Minibinder design against a DUF86 domain-containing protein from Enterococcus

The binder covered a mostly helical surface of the Enterococcus DUF86 domain-containing protein, where proline, leucine, methionine and tryptophan side chains lay among polar and charged ones. The starting design, an 85-residue minibinder, met this surface with helices 1 and 4. None of these binders was made or assayed; all structures and binding effects were predicted.

Target sequence: MNEVIGCCQEIQRTIERFGDNPLLFQEDEDYQRSVRMCCIEIGEIFAYRLSDSFRYSLTECNWQQIIRMRHYLVHKENRRGYRRMDIWRFIHQDVPDLQKALEEKMRKEGERNFV

Starting binder: MLRLSKRQRRALREIAQRFIDAFQNGEEVTIEDIEQAIRRSPALDADAVIDYVRAQGPGNARDVLYLIVELIVANAEADAAEHHH

Predicted structure:
Amino acid sequence: MNEVIGCCQEIQRTIERFGDNPLLFQEDEDYQRSVRMCCIEIGEIFAYRLSDSFRYSLTECNWQQIIRMRHYLVHKENRRGYRRMDIWRFIHQDVPDLQKALEEKMRKEGERNFV
Amino acid sequence: MLRLSKRQRRALREIAQRFIDAFQNGEEVTIEDIEQAIRRSPALDADAVIDYVRAQGPGNARDVLYLIVELIVANAEADAAEHHH
């Protein structure tokens, strides 16, 4: 759980370091590579290291898209020119939604522990 | 793909940068705002650019901006391929 949140935070730090500008992202392979690594790591955790019941319990984020993004990034098909803006949308929408959902789940679990 | 001259690509990049900055500043941006900026550019064939964007079916202004960014980069890559032989 903390490992996934850490990856989400690293994506945000990467955006801050390189610039929150899609033109910069499209033009800089180091920027793209840094983001890709984090997205693959998140997707691997969700595909192979989390239980089905945990994934199914996450109704406030699109965890299926998170797994699909990893599949796309790992098994890339260079023939069609890999759409870098799909990743950009993903890190600005699906990744923040995931982080919020995980933080809320951890907060609710912490509240039960205090009862 | 809509082909752009280097002058047209530069003009569209300036429009894209303007709206990237607007979004970063939290400004409200509509599809119409972006289309009107395209129409006001003397370098662009506004009908061609707007028709291209609309054919992709964008749902909001951020989608329009991202389509424009993709078009700019695709044309830059195409130009590089034509000069690299």

Each candidate was built from, and compared with, the best design up to that point, called the reference. Residues belong to the binder unless identified as the target's.

1. Gln24 to Asn shortened a helix 1 side chain that hydrogen-bonded to the backbone of target Asp20. Against the starting design, the candidate was predicted to bind tighter, and it became the reference. Asn24 made the same hydrogen bond, possibly giving up less freedom of movement to do so.

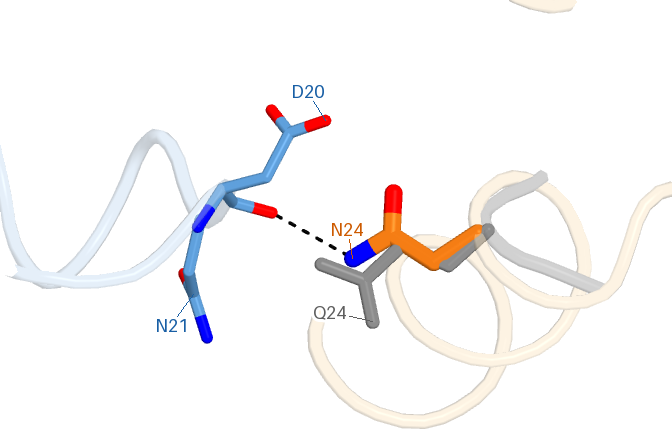
Gln24 to Asn beside target Asp20 and Asn21, with the old side chain gray, the new one orange and target residues blue. Here and below, any dashes link polar atoms that lie close in one sampled model; the text follows the consensus of the predictions, so the two can differ.

2. Ile20 to Thr changed a helix 1 residue that rested against target Asn21, Pro22 and Leu23. Introducing it lowered predicted binding, and it was not kept. Thr20 reached the first two but lost target Leu23, a hydrophobic contact that apparently nothing in this candidate made up for.

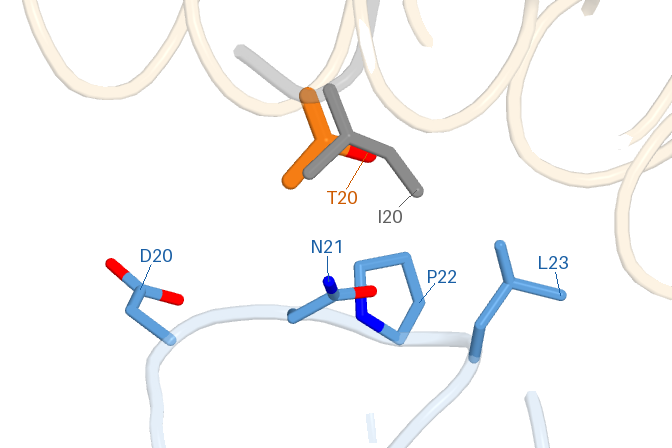
Ile20 to Thr, with target Asp20, Asn21, Pro22 and Leu23.

3. Gln17 to Ala, Asn24 to Glu and Ile72 to Leu came together. Gln17 had hydrogen-bonded to target Asn21 and Asn24 to the target Asp20 backbone, while Ile72 on helix 4 lay against target Leu23. Affinity was estimated to be far lower than that of the reference. No reliable bound arrangement emerged. Alanine could not supply the Gln17 hydrogen bond, and glutamate brought negative charge near an aspartate; either may have contributed.

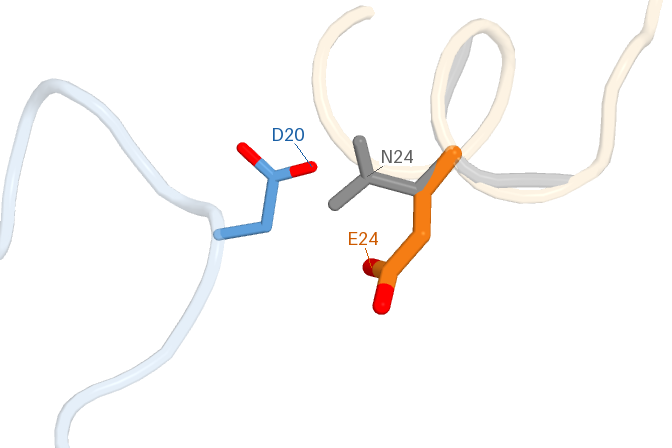
Asn24 to Glu near target Asp20, with the candidate overlaid on the earlier design's pose.

4. Ala16 to Gln and Asn24 to Thr altered helix 1, where Ala16 grazed target Leu23 and Asn24 bonded to the target Asp20 backbone. Introducing the pair greatly decreased computed affinity. The binder could not be placed with confidence. Glutamine may have crowded the leucine, or threonine may have missed the backbone, but the two effects were not separated.

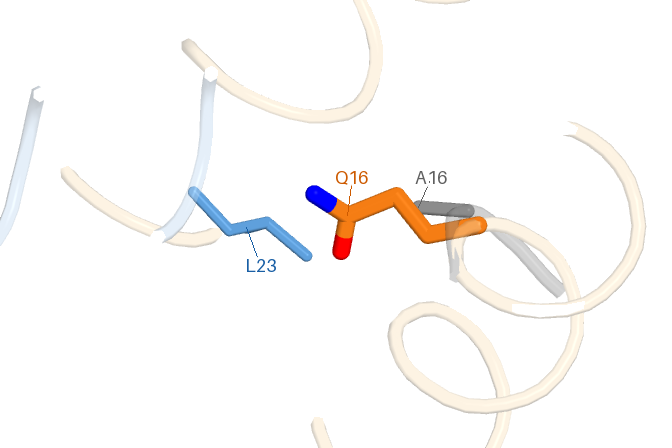
Ala16 to Gln beside target Leu23.

5. Asn24 to Gln, Val53 to Ile and Val69 to Ile were combined. Asn24 held the target Asp20 backbone, Val53 on helix 3 had no persistent target contact, and Val69 on helix 4 sat against target Pro22 and Leu23. The mutations made modelled binding worse. Gln24 kept the hydrogen bond, Ile53 stayed out of the interface, and Ile69 added target Gln26. Undoing the first mutation plausibly contributed, and the extra contact brought no net gain.

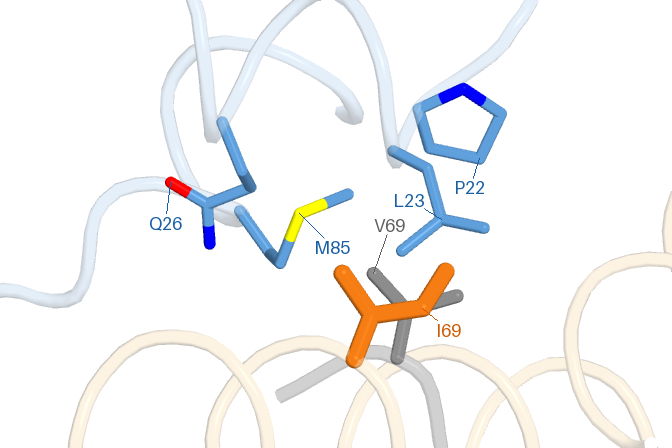
Val69 to Ile among target Pro22, Leu23, Gln26 and Met85.

6. Arg13 to Val and Asn24 to Arg both fell on helix 1. Arg13 had lain along target Leu23 and formed a salt bridge with target Glu27; Asn24 had bonded to the target Asp20 backbone. With both mutations present, predicted binding appeared diminished. Val13 only brushed the leucine, and Arg24 leaned on the aspartate without the hydrogen bond. Losing the two polar links was the likely cost.

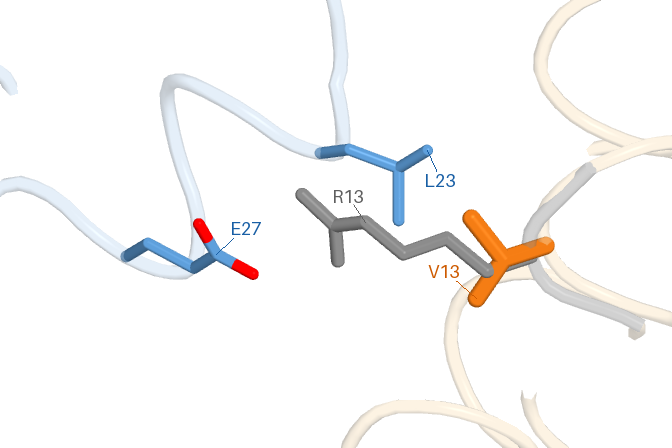
Arg13 to Val, with target Leu23 and Glu27.

7. Arg13 to Leu, Ala16 to Leu and Asp63 to Gln were made together. Arg13 had paired with target Glu27 and touched target Leu23, which Ala16 only just reached; Asp63 on helix 4 had paired with target Arg89. Against the reference, the candidate was predicted to bind far more weakly. No dependable complex was obtained. Added hydrophobic bulk probably could not replace the two salt bridges and may have caused crowding.

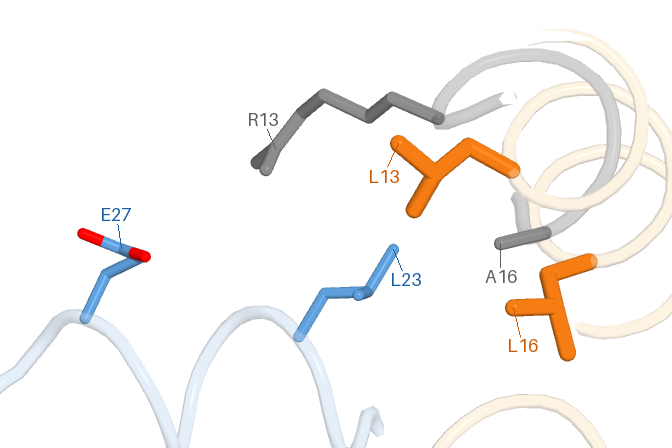
Arg13 to Leu and Ala16 to Leu, with target Leu23 and Glu27.

8. Asn24 to Glu, this time alone, replaced the amide bonded to the target Asp20 backbone. Introducing it sharply lowered predicted binding and left the binder's placement uncertain. Glutamate's side chain cannot donate a hydrogen bond and may have been repelled by the aspartate. This mutation alone could have accounted for the outcome of candidate 3.

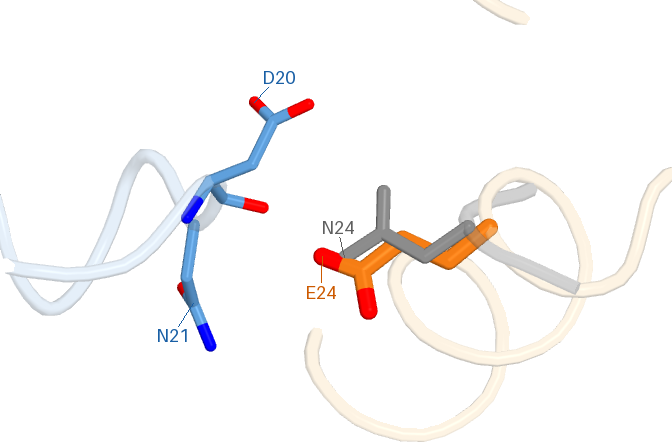
Asn24 to Glu beside target Asp20 and Asn21.

9. Ile34 to Met changed a helix 2 residue with no lasting target contact, and Ile72 to Val trimmed one that pressed on target Leu23. Affinity was estimated to be higher than that of the reference, and both mutations were carried forward. Met34 remained outside the interface and Val72 only skimmed the leucine, so the contacts did not explain the gain.

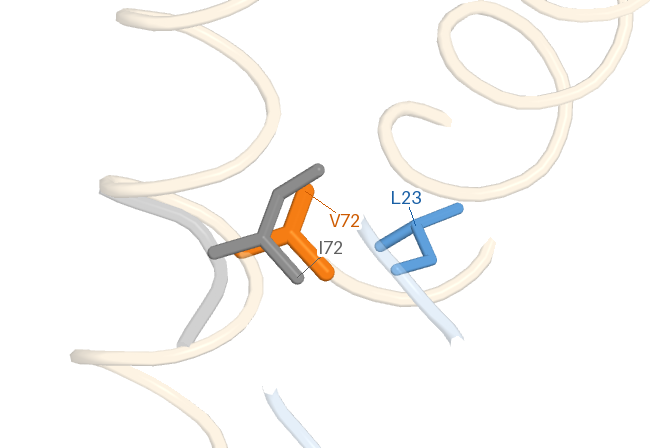
Ile72 to Val beside target Leu23.

10. Ala61 to Pro and Asp63 to Asn altered helix 4. Ala61 had no stable target contact, and in the new reference Asp63 only grazed target Arg89. Introducing the pair decreased computed affinity. Neither new residue engaged the target consistently. Proline may have disturbed the helix, although its effect was not isolated.

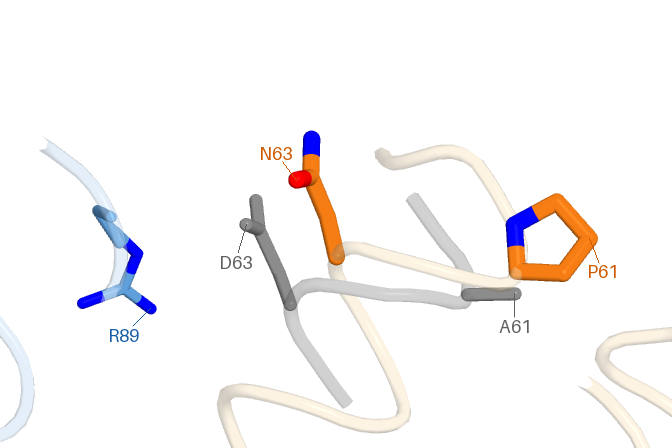
Asp63 to Asn and Ala61 to Pro, with target Arg89.

11. Arg13 to Phe, Ile20 to Tyr and Glu70 to Arg spanned both interface helices. Arg13 had met target Leu23 and Glu27, Ile20 had covered target Asn21 through Leu23, and Glu70 had paired with target Arg83 while touching target Met85. With these mutations, modelled binding appeared greatly diminished. No trustworthy binding mode was found. Likely causes included the lost salt bridges, a bulky ring at position 20 and a positive charge facing target Arg83.

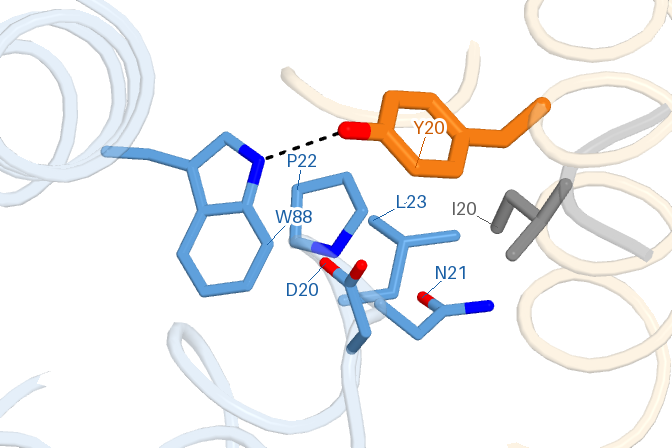
Ile20 to Tyr, with target Asp20, Asn21, Pro22, Leu23 and Trp88.

12. Asp63 to Glu, Val69 to Tyr and Glu77 to Ser all lay on helix 4. Asp63 had brushed target Arg89, Val69 had rested on target Pro22 and Leu23, and Glu77 had formed a salt bridge with target Arg84. The mutations made predicted binding much worse, and the complex was poorly defined. Tyrosine may have been too large for the valine's space, and serine could not preserve the charge pair.

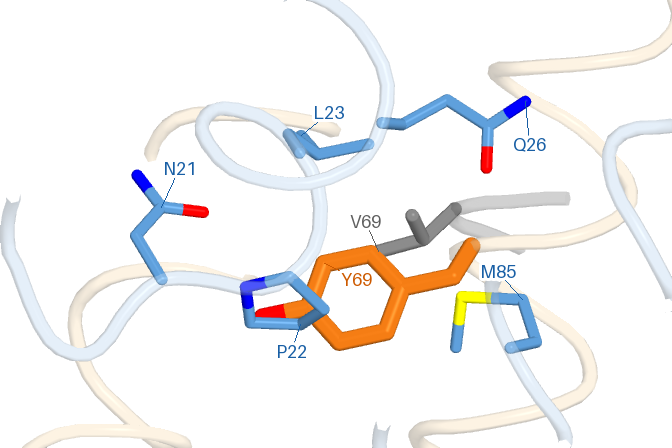
Val69 to Tyr among target Asn21, Pro22, Leu23, Gln26 and Met85.

13. Arg13 to Tyr replaced the side chain that ran along target Leu23 and paired with target Glu27. Against the reference, the candidate was predicted to bind more weakly. Tyr13 touched both residues and hydrogen-bonded to the glutamate, which suggested that a neutral hydrogen bond was worth less here than a salt bridge.

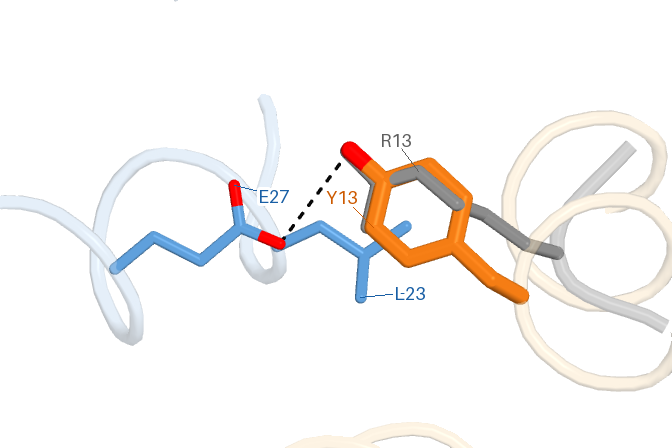
Arg13 to Tyr, with target Leu23 and Glu27.

14. Ile20 to Thr was paired with Asp63 to Asn. Ile20 had covered target Asn21, Pro22 and Leu23, and Asp63 had lightly touched target Arg89. Introducing both lowered predicted binding. Asn63 hydrogen-bonded to target Arg89 and Val69 gained target Gln26, but Thr20 kept only target Asn21. The lost hydrophobic packing probably outweighed those gains.

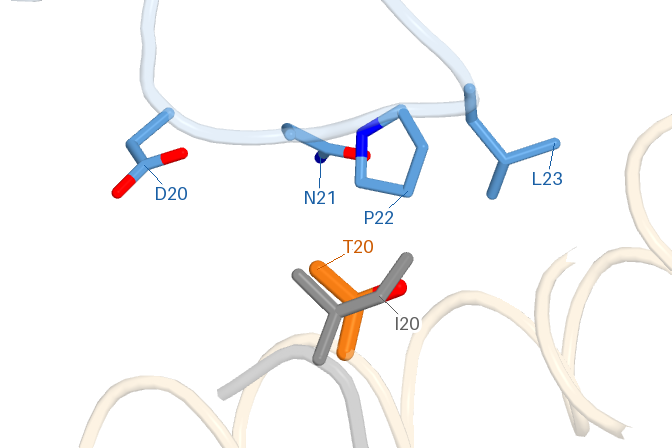
Ile20 to Thr beside target Asp20, Asn21, Pro22 and Leu23.

15. Arg13 to Tyr, Tyr66 to Phe and Glu77 to Ile came together. Arg13 and Glu77 had paired with target Glu27 and Arg84, respectively. Tyr66 on helix 4 had nestled among target Pro22, Met85, Trp88 and Arg89, hydrogen-bonding to the tryptophan. Affinity was estimated to be lower than that of the reference. The binder shifted, with Phe66 against target Pro22, Phe25, Gln26, Arg84, Met85 and Trp88, Tyr13 on target Leu23 alone, and Ile77 disengaged. Asn60 gained a hydrogen bond to target Gln93 and Arg62 reached target Trp88 and His92, but Gln17 lost target Asn21 and Glu70 lost target Met85. The new contacts apparently did not repay the lost polar links.

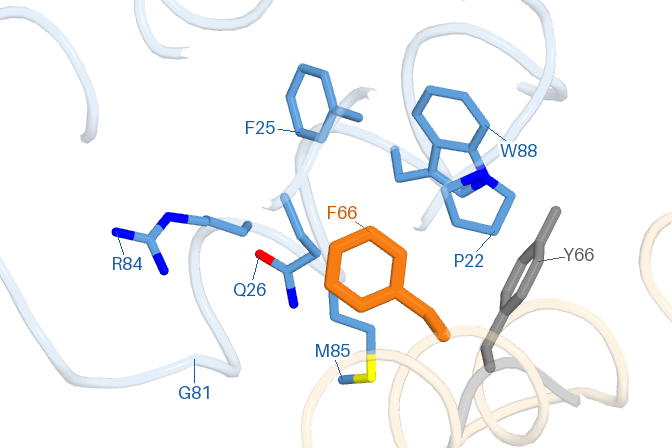
Tyr66 to Phe among target Pro22, Phe25, Gln26, Gly81, Arg84, Met85 and Trp88.

16. Ile20 to Thr, Asp63 to Asn and Ala74 to Gly were combined. Ile20 had covered target Asn21 through Leu23, Asp63 had grazed target Arg89, and Ala74 on helix 4 had no regular target contact. Introducing the three increased computed affinity, and all were kept. Thr20 touched target Asn21 and Pro22, and Asn63 hydrogen-bonded to target Arg89. Ala16 settled against target Leu23, Val69 gained target Gln26 and Val73 gained target Glu27, while Tyr66 lost its hydrogen bond to target Trp88. Only Gly74 distinguished this from candidate 14, so it made the difference in this background. Lacking a target contact itself, it may have let the helices seat more closely.

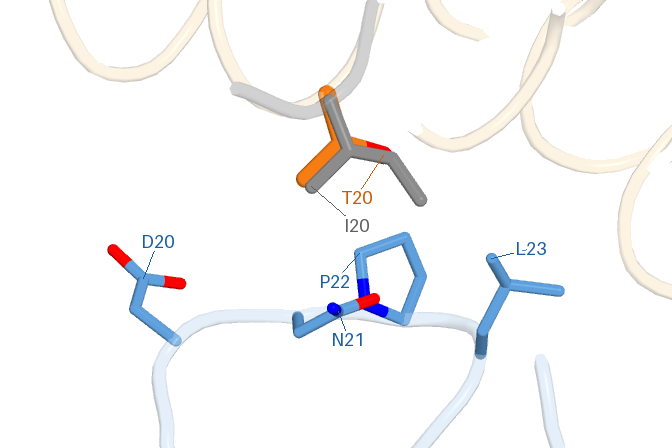
Ile20 to Thr, shown with target Asp20, Asn21, Pro22 and Leu23.

Candidate 16 was the best overall, with a confidently modelled interface and predicted binding far better than the start. It carried Ile20 to Thr, Gln24 to Asn, Ile34 to Met, Asp63 to Asn, Ile72 to Val and Ala74 to Gly.

Final binder: MLRLSKRQRRALREIAQRFTDAFNNGEEVTIEDMEQAIRRSPALDADAVIDYVRAQGPGNARNVLYLIVELVVGNAEADAAEHHH

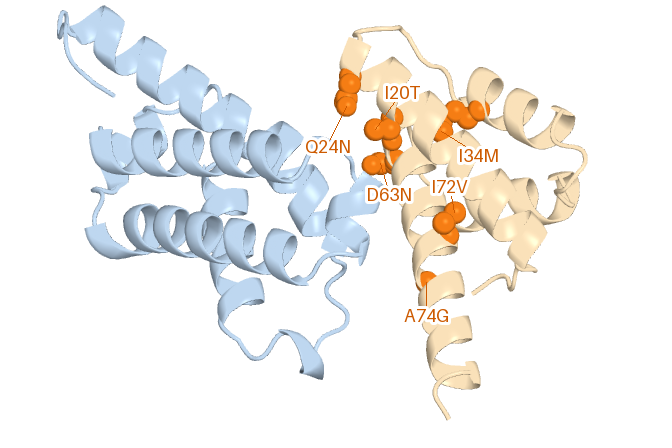
The whole final complex, with the target pale blue, the binder pale orange and side chains that differ from the start as orange spheres.

The predictions favored close packing over target Pro22, Leu23, Met85 and Trp88, supplied by aromatic Tyr66 and compact Ala16 and Val69, with Val73 alongside. Around that patch they favored complementary charges: Arg13 for target Glu27, Glu70 for target Arg83 and Glu77 for target Arg84, though only Arg13 was varied alone. Neutral amides supplied the hydrogen bonds, from Gln17 to target Asn21 and from Asn24 to the target Asp20 backbone. Thr20 and Asn63 were favored only together with Gly74, and Met34 and Val72 were judged only as a pair. The clearest things to avoid were glutamate at position 24 and loss of the positive charge at position 13. Combined mutations also argued, less directly, against bulky side chains at positions 16, 20 and 69 and against removing the acids at positions 70 and 77.